The target was a bacterial cupin, a member of a protein family built around a barrel of β-strands.

Target sequence: MSLLFHENGSVHTHSDPQTYFFEDDGVIPNNTLPLLIYQDAFRQHGEEGASWLEKYFESNNWRNSWRSGVYPFQHYHSNVHEVLGCYQGTALLHMGGDRGEKIAVKAGDILIIPAGVGHKCLEHSADFRVVGAYPNGDNPDLMRGEADERPAADERIAGVHIPHKDPLTGEESGLKTLWTI

The site lay along a stretch of strand and loop running from Asn64 to Phe73. It offered the aromatic rings of Trp66, Tyr71 and Phe73, the nonpolar ring of Pro72 and the hydroxyl of Ser68, with the positive charge of Arg144 nearby. The binder was a 73-residue helical minibinder that met this surface with its N-terminal loop and its first and third helices.

Starting binder sequence: PPKNGLAKDLVAVMKEILKKLKGEEPEKIAEYAKKTLAVFSSLSDSEKQKTIDRYEEIFNALEKGESALELIQ

Predicted structure:
Amino acid sequence: MSLLFHENGSVHTHSDPQTYFFEDDGVIPNNTLPLLIYQDAFRQHGEEGASWLEKYFESNNWRNSWRSGVYPFQHYHSNVHEVLGCYQGTALLHMGGDRGEKIAVKAGDILIIPAGVGHKCLEHSADFRVVGAYPNGDNPDLMRGEADERPAADERIAGVHIPHKDPLTGEESGLKTLWTI
Amino acid sequence: PPKNGLAKDLVAVMKEILKKLKGEEPEKIAEYAKKTLAVFSSLSDSEKQKTIDRYEEIFNALEKGESALELIQ
Repeated sequence: MSLLFHENGSVHTHSDPQTYFFEDDGVIPNNTLPLLIYQDAFRQHGEEGASWLEKYFESNNWRNSWRSGVYPFQHYHSNVHEVLGCYQGTALLHMGGDRGEKIAVKAGDILIIPAGVGHKCLEHSADFRVVGAYPNGDNPDLMRGEADERPAADERIAGVHIPHKDPLTGEESGLKTLWTI
Repeated sequence: PPKNGLAKDLVAVMKEILKKLKGEEPEKIAEYAKKTLAVFSSLSDSEKQKTIDRYEEIFNALEKGESALELIQ
């Protein structure tokens, strides 16, 4: 099934995102919902790319955005889903906890991270930058894989609603078809 | 991390560094961190980011089982 973006020639519209499933590894709860990655989803980079991502995510109700990198330690958010758009540089991200997948990310890539899914930055270029945002502009917690976080974190993860819109593809595709548990 | 998060980013990295400290390094790195915190709010955003990058280097060294003392002079 092809995705089609009617109005923006800078958005790649011909492929579904890659999907990755991560099981609870005893430290990081992860989620039955898959991590989604749109490779080469947009062409803007640098300051223009960051501004474009902030406006585009907000148009799909992913708000409370920020510009930074990804922490070098394994972490997850138990109360909210997260989108990251890479607008500059490269990184190697360890997704889904230490037993998860090592995934190369570059400018133009977008990641949709379910609540509970672990992530950390293993390596990055000096200029690596992402825009992050959250459904409804919700405020993320910061969970670090400590034993006393659970099972309360698991209960929160199970309670996070599926967003009404994919941050890239909107109401009818992307996570709307792939996050159907 | 959320917006206006440079101070939060620094603190998050410092907390993870503290979990990694062993042996004789804790006192020297804690003193370095105290000096950093004393001036951080007065730094430009560029300087704040460079400071955070330095603490990420410290974390990465400790995660590899290496000493971080050269990174704090």

None of these binders was made or assayed, and every structure and outcome below was computed. Each variant was built on the best design up to that point, called the baseline, and compared with it.

## Variant P2I/F59L

The P2I/F59L variant was predicted to bind far more weakly than the starting design, which remained the baseline. The binder's Pro2, in the N-terminal loop, had rested against the target's Pro140, while Phe59, in the third helix, had lain on the target's Pro72 and Phe73. The variant could not be placed reliably on the target. Isoleucine frees a backbone that proline restrains, and leucine lacks a flat aromatic face, so either change could have been responsible.

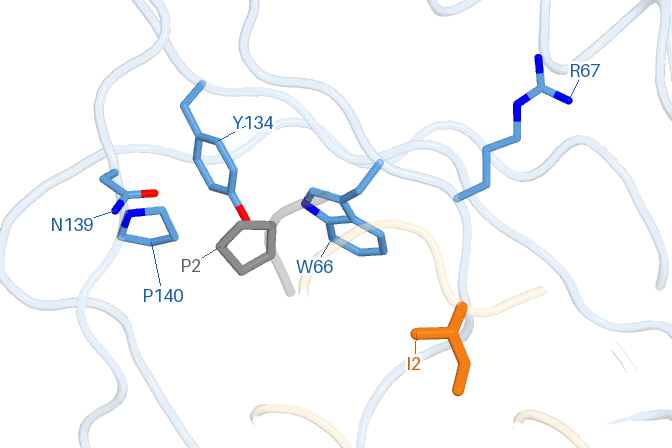
P2I, laid onto the earlier pose near the target's Trp66, Arg67 and Pro140, with the old side chain gray, the new one orange and target residues blue. The close-ups each come from a single predicted structure, whose polar contacts are dashed; the text follows the consensus of the predictions, so the two can differ.

## Variant P26Y

Once P26Y was introduced, the binder was predicted to bind much more tightly, and this variant became the baseline. Position 26, in the second helix, made no lasting contact with the target as either proline or tyrosine, but the pose shifted. The binder's Asp9 exchanged its hydrogen bond to the target's Tyr71 for one to the backbone of Gly69, and Val13 settled against the target's Pro72. A salt bridge from the binder's Glu63 to the target's Lys120 was lost. The benefit was presumably indirect, perhaps arising from an adjustment in the packing of the helices.

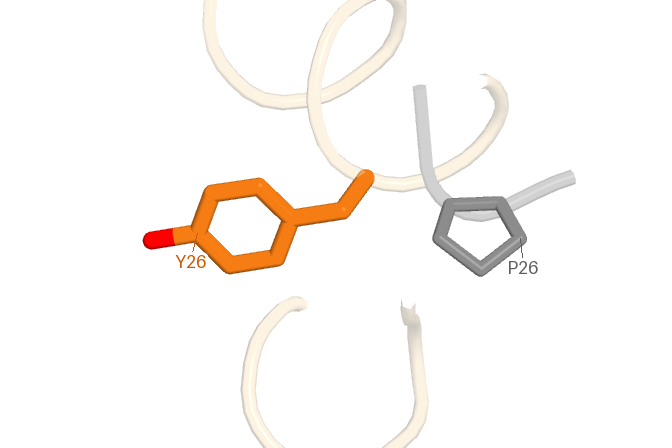
P26Y, with no target residue near enough to be drawn.

## Variant L21K

Predicted affinity declined from the baseline with L21K, and the change was dropped. Neither side chain at this loop position held a contact with the target, yet the binder moved. Its Asp9 left the target's Ser68 and Gly69 to bond with Tyr71, Leu6 came to rest on Gly69 and Tyr71, and Ala12 lost its contact with Tyr71. Replacing a hydrophobic residue with a charged one may have disturbed the packing that positioned the first helix.

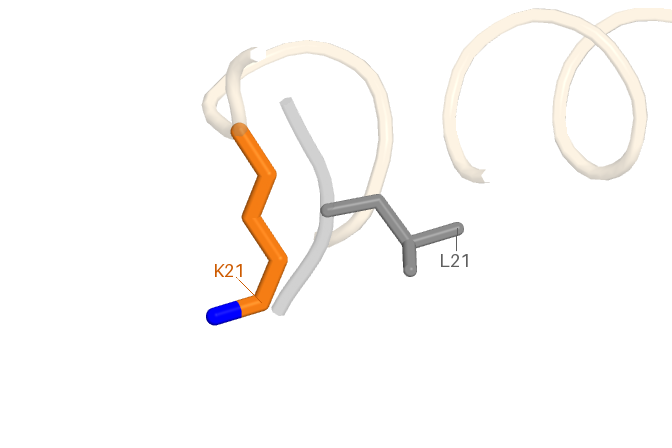
L21K, with the old binder laid onto the new pose and no target residue within drawing range.

## Variant F59H

Against the target, F59H made for a much worse binder in the prediction and was not kept. Phenylalanine in the third helix had covered both Pro72 and Phe73 of the target, whereas histidine reached only Pro72. The binder's Asp9 reverted from the Gly69 backbone to Tyr71, and Glu63 regained its salt bridge to the target's Lys120 without rescuing the design. A smaller, more polar ring was probably a poor match for this hydrophobic patch.

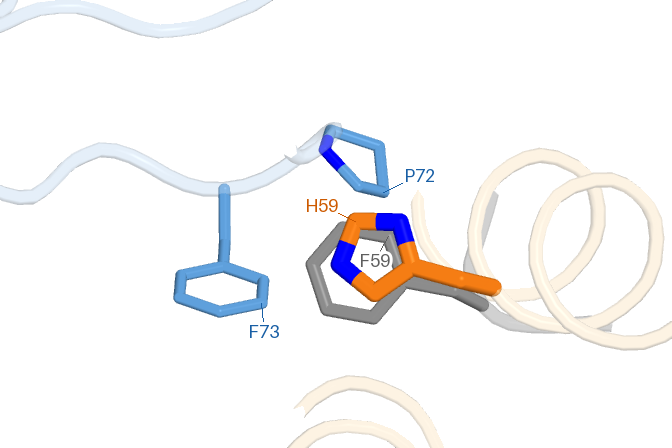
F59H beside the target's Pro72 and Phe73.

## Variant A33L

With A33L, computed affinity decreased relative to the baseline, so alanine stayed. Position 33 belonged to the second helix, and neither residue engaged the target in any sustained way. The contacts did not explain the loss, although a bulkier side chain might have crowded the binder's own fold.

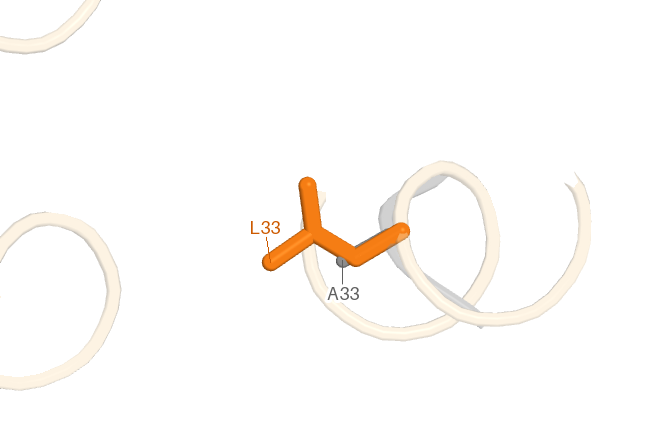
A33L, with no target residue close enough to appear.

## Variant P2S

For binding to the target, P2S was predicted to be detrimental, and it was set aside. In the baseline, the binder's Pro2 lay against the target's Glu54, while serine only grazed Trp66 and Tyr71. The binder's Asp9 again traded the Gly69 backbone for Tyr71, and Val13 came off the target's Pro72. Proline's rigid ring may have helped hold the N-terminal loop in a useful shape.

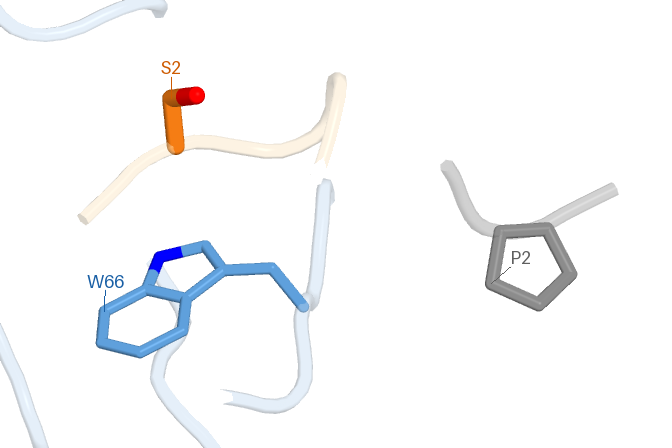
P2S near the target's Trp66, with the old binder laid onto the new pose.

## Variant L6T

Set against the baseline, the L6T variant was expected to bind far more weakly and was discarded. Leu6, early in the first helix, had rested on the target's Ser68, but threonine merely brushed Arg67. The binder's Asp9 switched from Gly69 to Tyr71, and Val13 lost the target's Pro72. Threonine is short and branches close to the backbone, which suits helices poorly, so it may have cost both reach and helical stability.

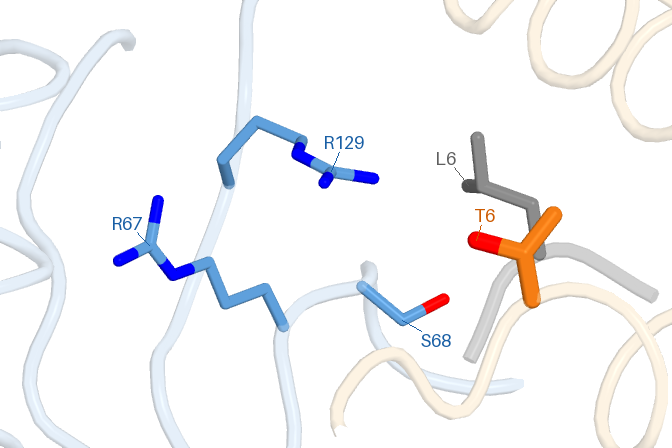
L6T among the target's Arg67, Ser68 and Arg129.

## Variant D53N

With D53N in place, the modelled binder was neither appreciably tighter nor weaker, and the baseline kept its aspartate. Asp53, in the third helix, had made only glancing contact with the target's His124. Asparagine, whose amide can donate a hydrogen bond, formed one with the backbone of the target's Ala126. The new bond may simply have repaid the cost of giving up bonds to water.

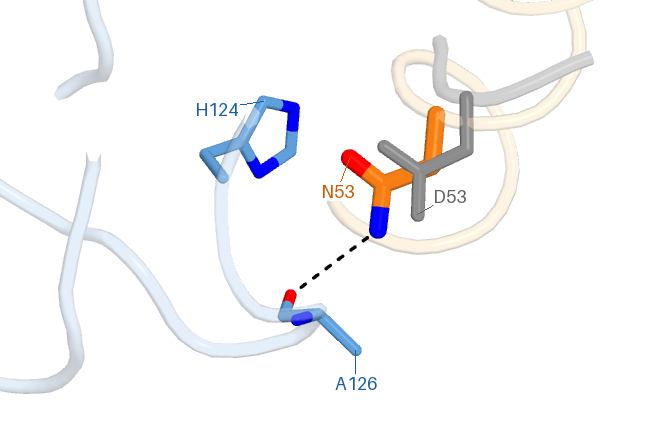
D53N next to the target's His124 and Ala126.

## Variant A12I

A12I brought a decline in predicted affinity and was not carried forward. Ala12, in the first helix, had sat against the target's Tyr71, and isoleucine extended that contact to Phe73 and Leu142. However, the pose shifted, the binder's Val13 left Pro72, and Asp9 moved from the Gly69 backbone to Tyr71. The larger side chain appeared to wedge the helix out of its seat, gaining hydrophobic contact locally at its neighbors' expense.

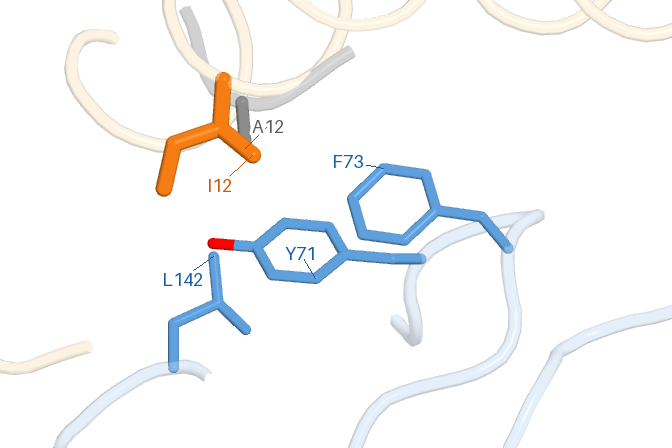
A12I against the target's Tyr71, Phe73 and Leu142.

## Variant L6A

L6A made for a worse binder by computation, and the baseline stood. Where leucine had touched the target's Ser68, alanine kept no contact at all. The pose shifted, with the binder's Asp9 turning from Gly69 to Tyr71 and Val13 parting from Pro72. Because alanine favors helices, this loss suggested that position 6 needed enough bulk to reach the target as well as compatibility with the helix.

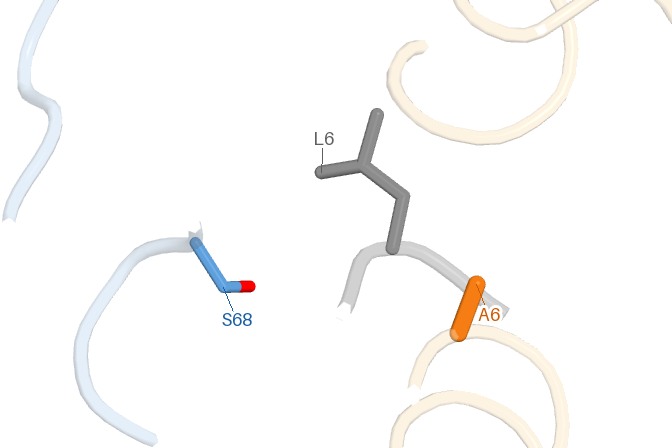
L6A beside the target's Ser68.

## Variant E16R/E56A

For E16R/E56A, predicted affinity fell far below that of the baseline, and neither change was retained. Glu16, in the first helix, had lain against the target's Phe73 and Arg144 and formed a salt bridge with the latter. Glu56, in the third helix, had rested on the target's Pro72 and hydrogen-bonded to His124. No dependable binding mode emerged for the variant. Arginine would have faced a like charge and alanine could not have kept the hydrogen bond, but the two effects could not be separated.

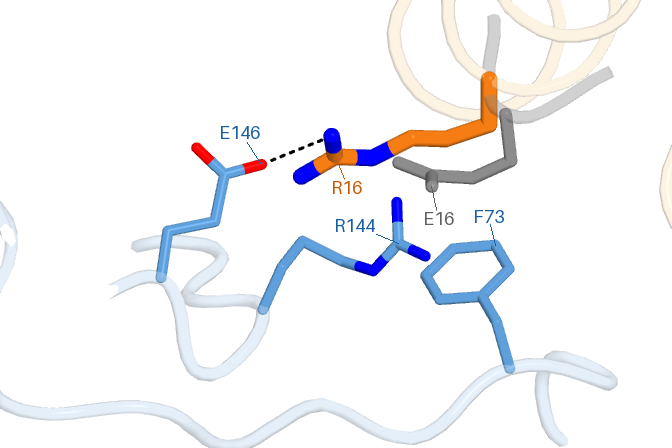
E16R near the target's Phe73, Arg144 and Glu146.

## Variant E16D

E16D was predicted to be highly detrimental to binding and was rejected. Aspartate preserved the negative charge that had paired with the target's Arg144, yet the binder's position on the target became uncertain. Glutamate's additional methylene probably let it lie along Phe73 while delivering its carboxylate to Arg144. Aspartate is also less favorable within a helix, and charge alone was evidently insufficient.

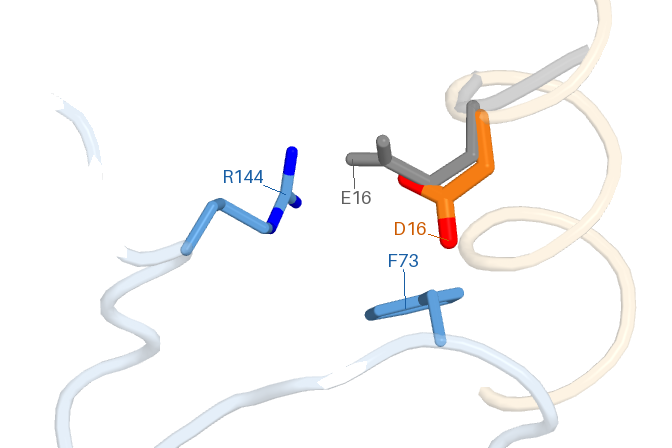
E16D, laid onto the earlier pose beside the target's Phe73 and Arg144.

## Variant V13M

The V13M variant bound far more weakly than the baseline in the model, so valine was kept. Val13, in the first helix, had fitted against the target's Pro72. Methionine reached Phe73 as well, but the pose changed. The binder's Asp9 gave up Ser68 and Gly69 for Tyr71, Ala12 lost its contact with Tyr71, and Lys15 was brought against the like charge of the target's Arg144. The longer side chain seemed to displace the helix from a spot suited to a compact residue.

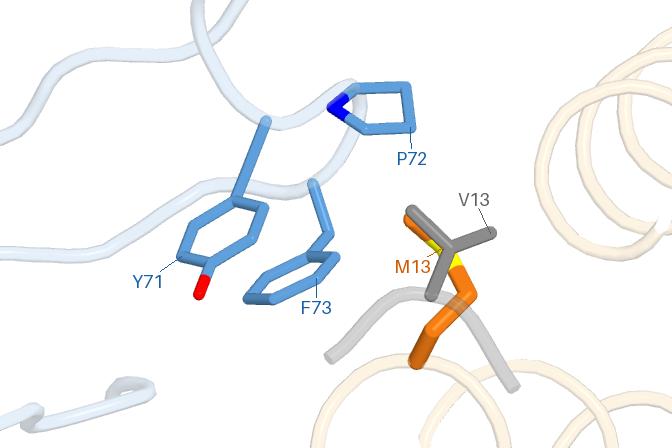
V13M among the target's Tyr71, Pro72 and Phe73.

## Variant E56K

Introducing E56K gave a much weaker predicted binder, which was not pursued. Glutamate had rested on the target's Pro72 and formed a hydrogen bond with His124, whereas the lysine variant found no convincing pose. Lysine reverses the charge and cannot accept a hydrogen bond, so the result was consistent with a need for an acceptor facing His124.

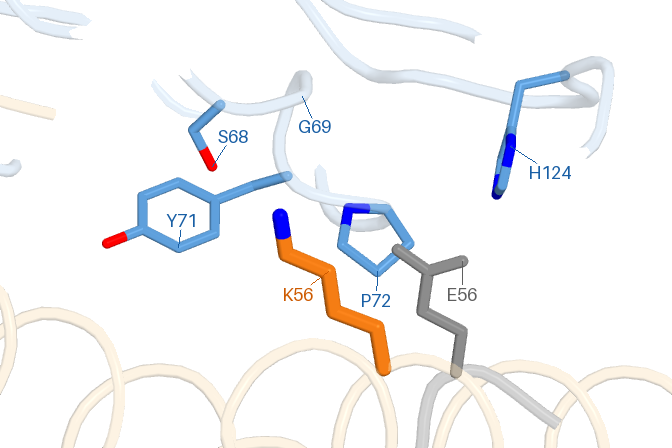
E56K near the target's Tyr71, Pro72 and His124.

## Variant E16D/F59E

Computed affinity declined steeply with E16D/F59E, leaving the baseline in place. The changes altered the binder's partner for the target's Arg144 and replaced the ring covering Pro72 and Phe73, and the variant could not be positioned with any certainty. A carboxylate would be expected to suit that hydrophobic patch poorly. However, E16D alone had already unsettled the pose, so the contribution of F59E remained unknown.

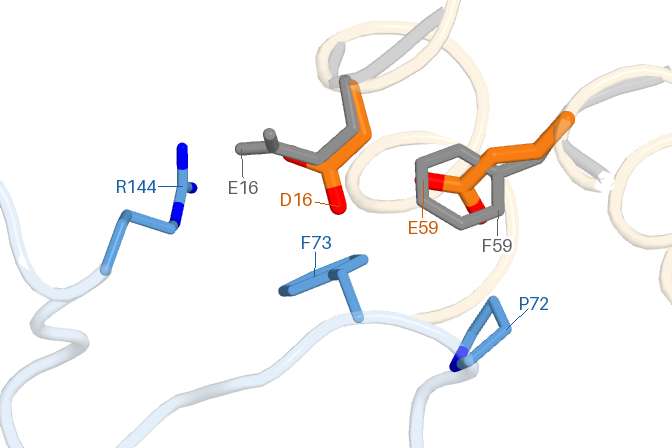
E16D/F59E, laid onto the earlier pose by the target's Pro72, Phe73 and Arg144.

## Variant V13Q

V13Q was predicted to make a far worse binder and was likewise dropped. Valine had supplied a small nonpolar surface to the target's Pro72, and with glutamine no well-defined complex was obtained. Glutamine shares methionine's length and adds a polar amide, for which a proline ring offers no hydrogen-bonding partner. Together, the two variants pointed to a preference for a short hydrophobic residue.

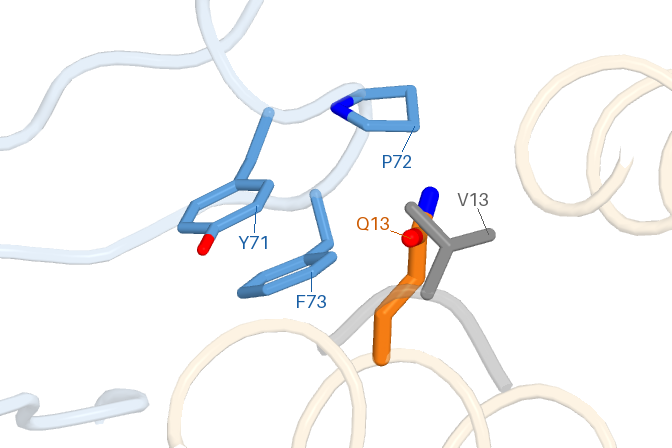
V13Q by the target's Tyr71, Pro72 and Phe73.

## Variant N4D/L6Y

With N4D/L6Y, predicted affinity rose far above that of the baseline, and both changes were adopted. In the N-terminal loop, Asn4 had grazed the target's Arg67, and aspartate touched Trp66 and Arg67 just as lightly. At position 6, leucine's contact with the target's Ser68 gave way to tyrosine lying against Arg129. The binder's Lys3 and Lys8 gained contact with the target's Trp66, and Lys8 hydrogen-bonded to Tyr71, while Asp9 lost its bond to Ser68.

An aromatic ring can pair favorably with an arginine side chain, and aspartate may have complemented nearby positive charge or stabilized the start of the helix. Neither change was tried alone, so the gain could be credited only to the pair.

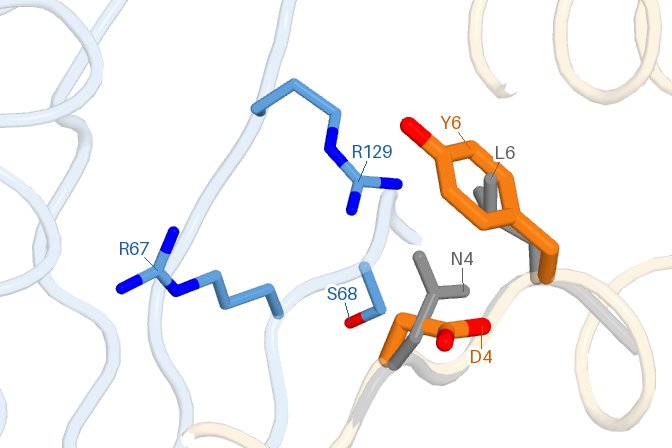
N4D/L6Y beside the target's Arg67, Ser68 and Arg129.

## The resulting design

The best design overall carried N4D, L6Y and P26Y. It was predicted to bind far better than the starting design, and its interface was modelled with confidence.

Final binder sequence: PPKDGYAKDLVAVMKEILKKLKGEEYEKIAEYAKKTLAVFSSLSDSEKQKTIDRYEEIFNALEKGESALELIQ

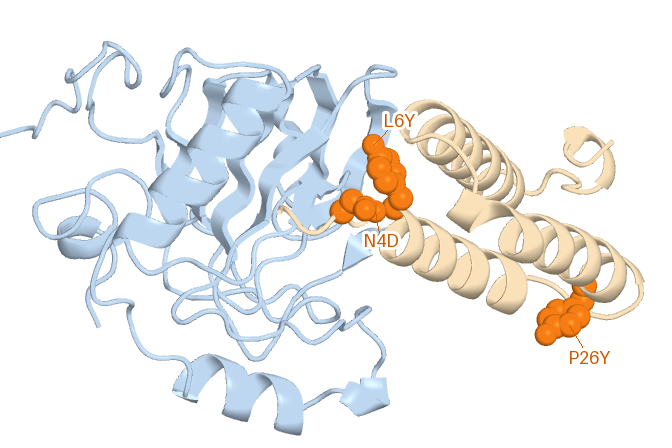
The whole final complex, with the target pale blue, the binder pale orange and the side chains that differ from the start as orange spheres.

## What the target favored

The predictions favored a close hydrophobic fit over the target's Tyr71, Pro72 and Phe73. On the binder, this meant a small residue at position 12, a compact nonpolar one at 13 and a large nonpolar ring at 59. Around that center, they favored a full-length glutamate at 16 for the target's Arg144 and another at 56 for His124. The binder's Asp9 bonded to the target's Gly69 backbone in both improved designs, whereas a switch to Tyr71 repeatedly accompanied weaker predicted binding.

At the binder's N-terminus, the predictions favored proline at position 2 and a large side chain at 6, with Tyr6 against the target's Arg129 and Asp4 alongside as the best combination tried. In the final model, the binder's Lys3 and Gly5 formed backbone hydrogen bonds with the target's Arg67, while Lys3 and Lys8 lay against Trp66, although these positions were never varied.

The changes to avoid, by the same predictions, were added bulk at positions 12 and 13, polar replacements at 13 and 59, shortening at 6 and 16, and charge reversal at 56. Additional contacts alone did not ensure a gain. Residues away from the target also mattered, with tyrosine preferred to proline at 26, leucine to lysine at 21 and alanine to leucine at 33, possibly because they shaped how the binder presented its helices.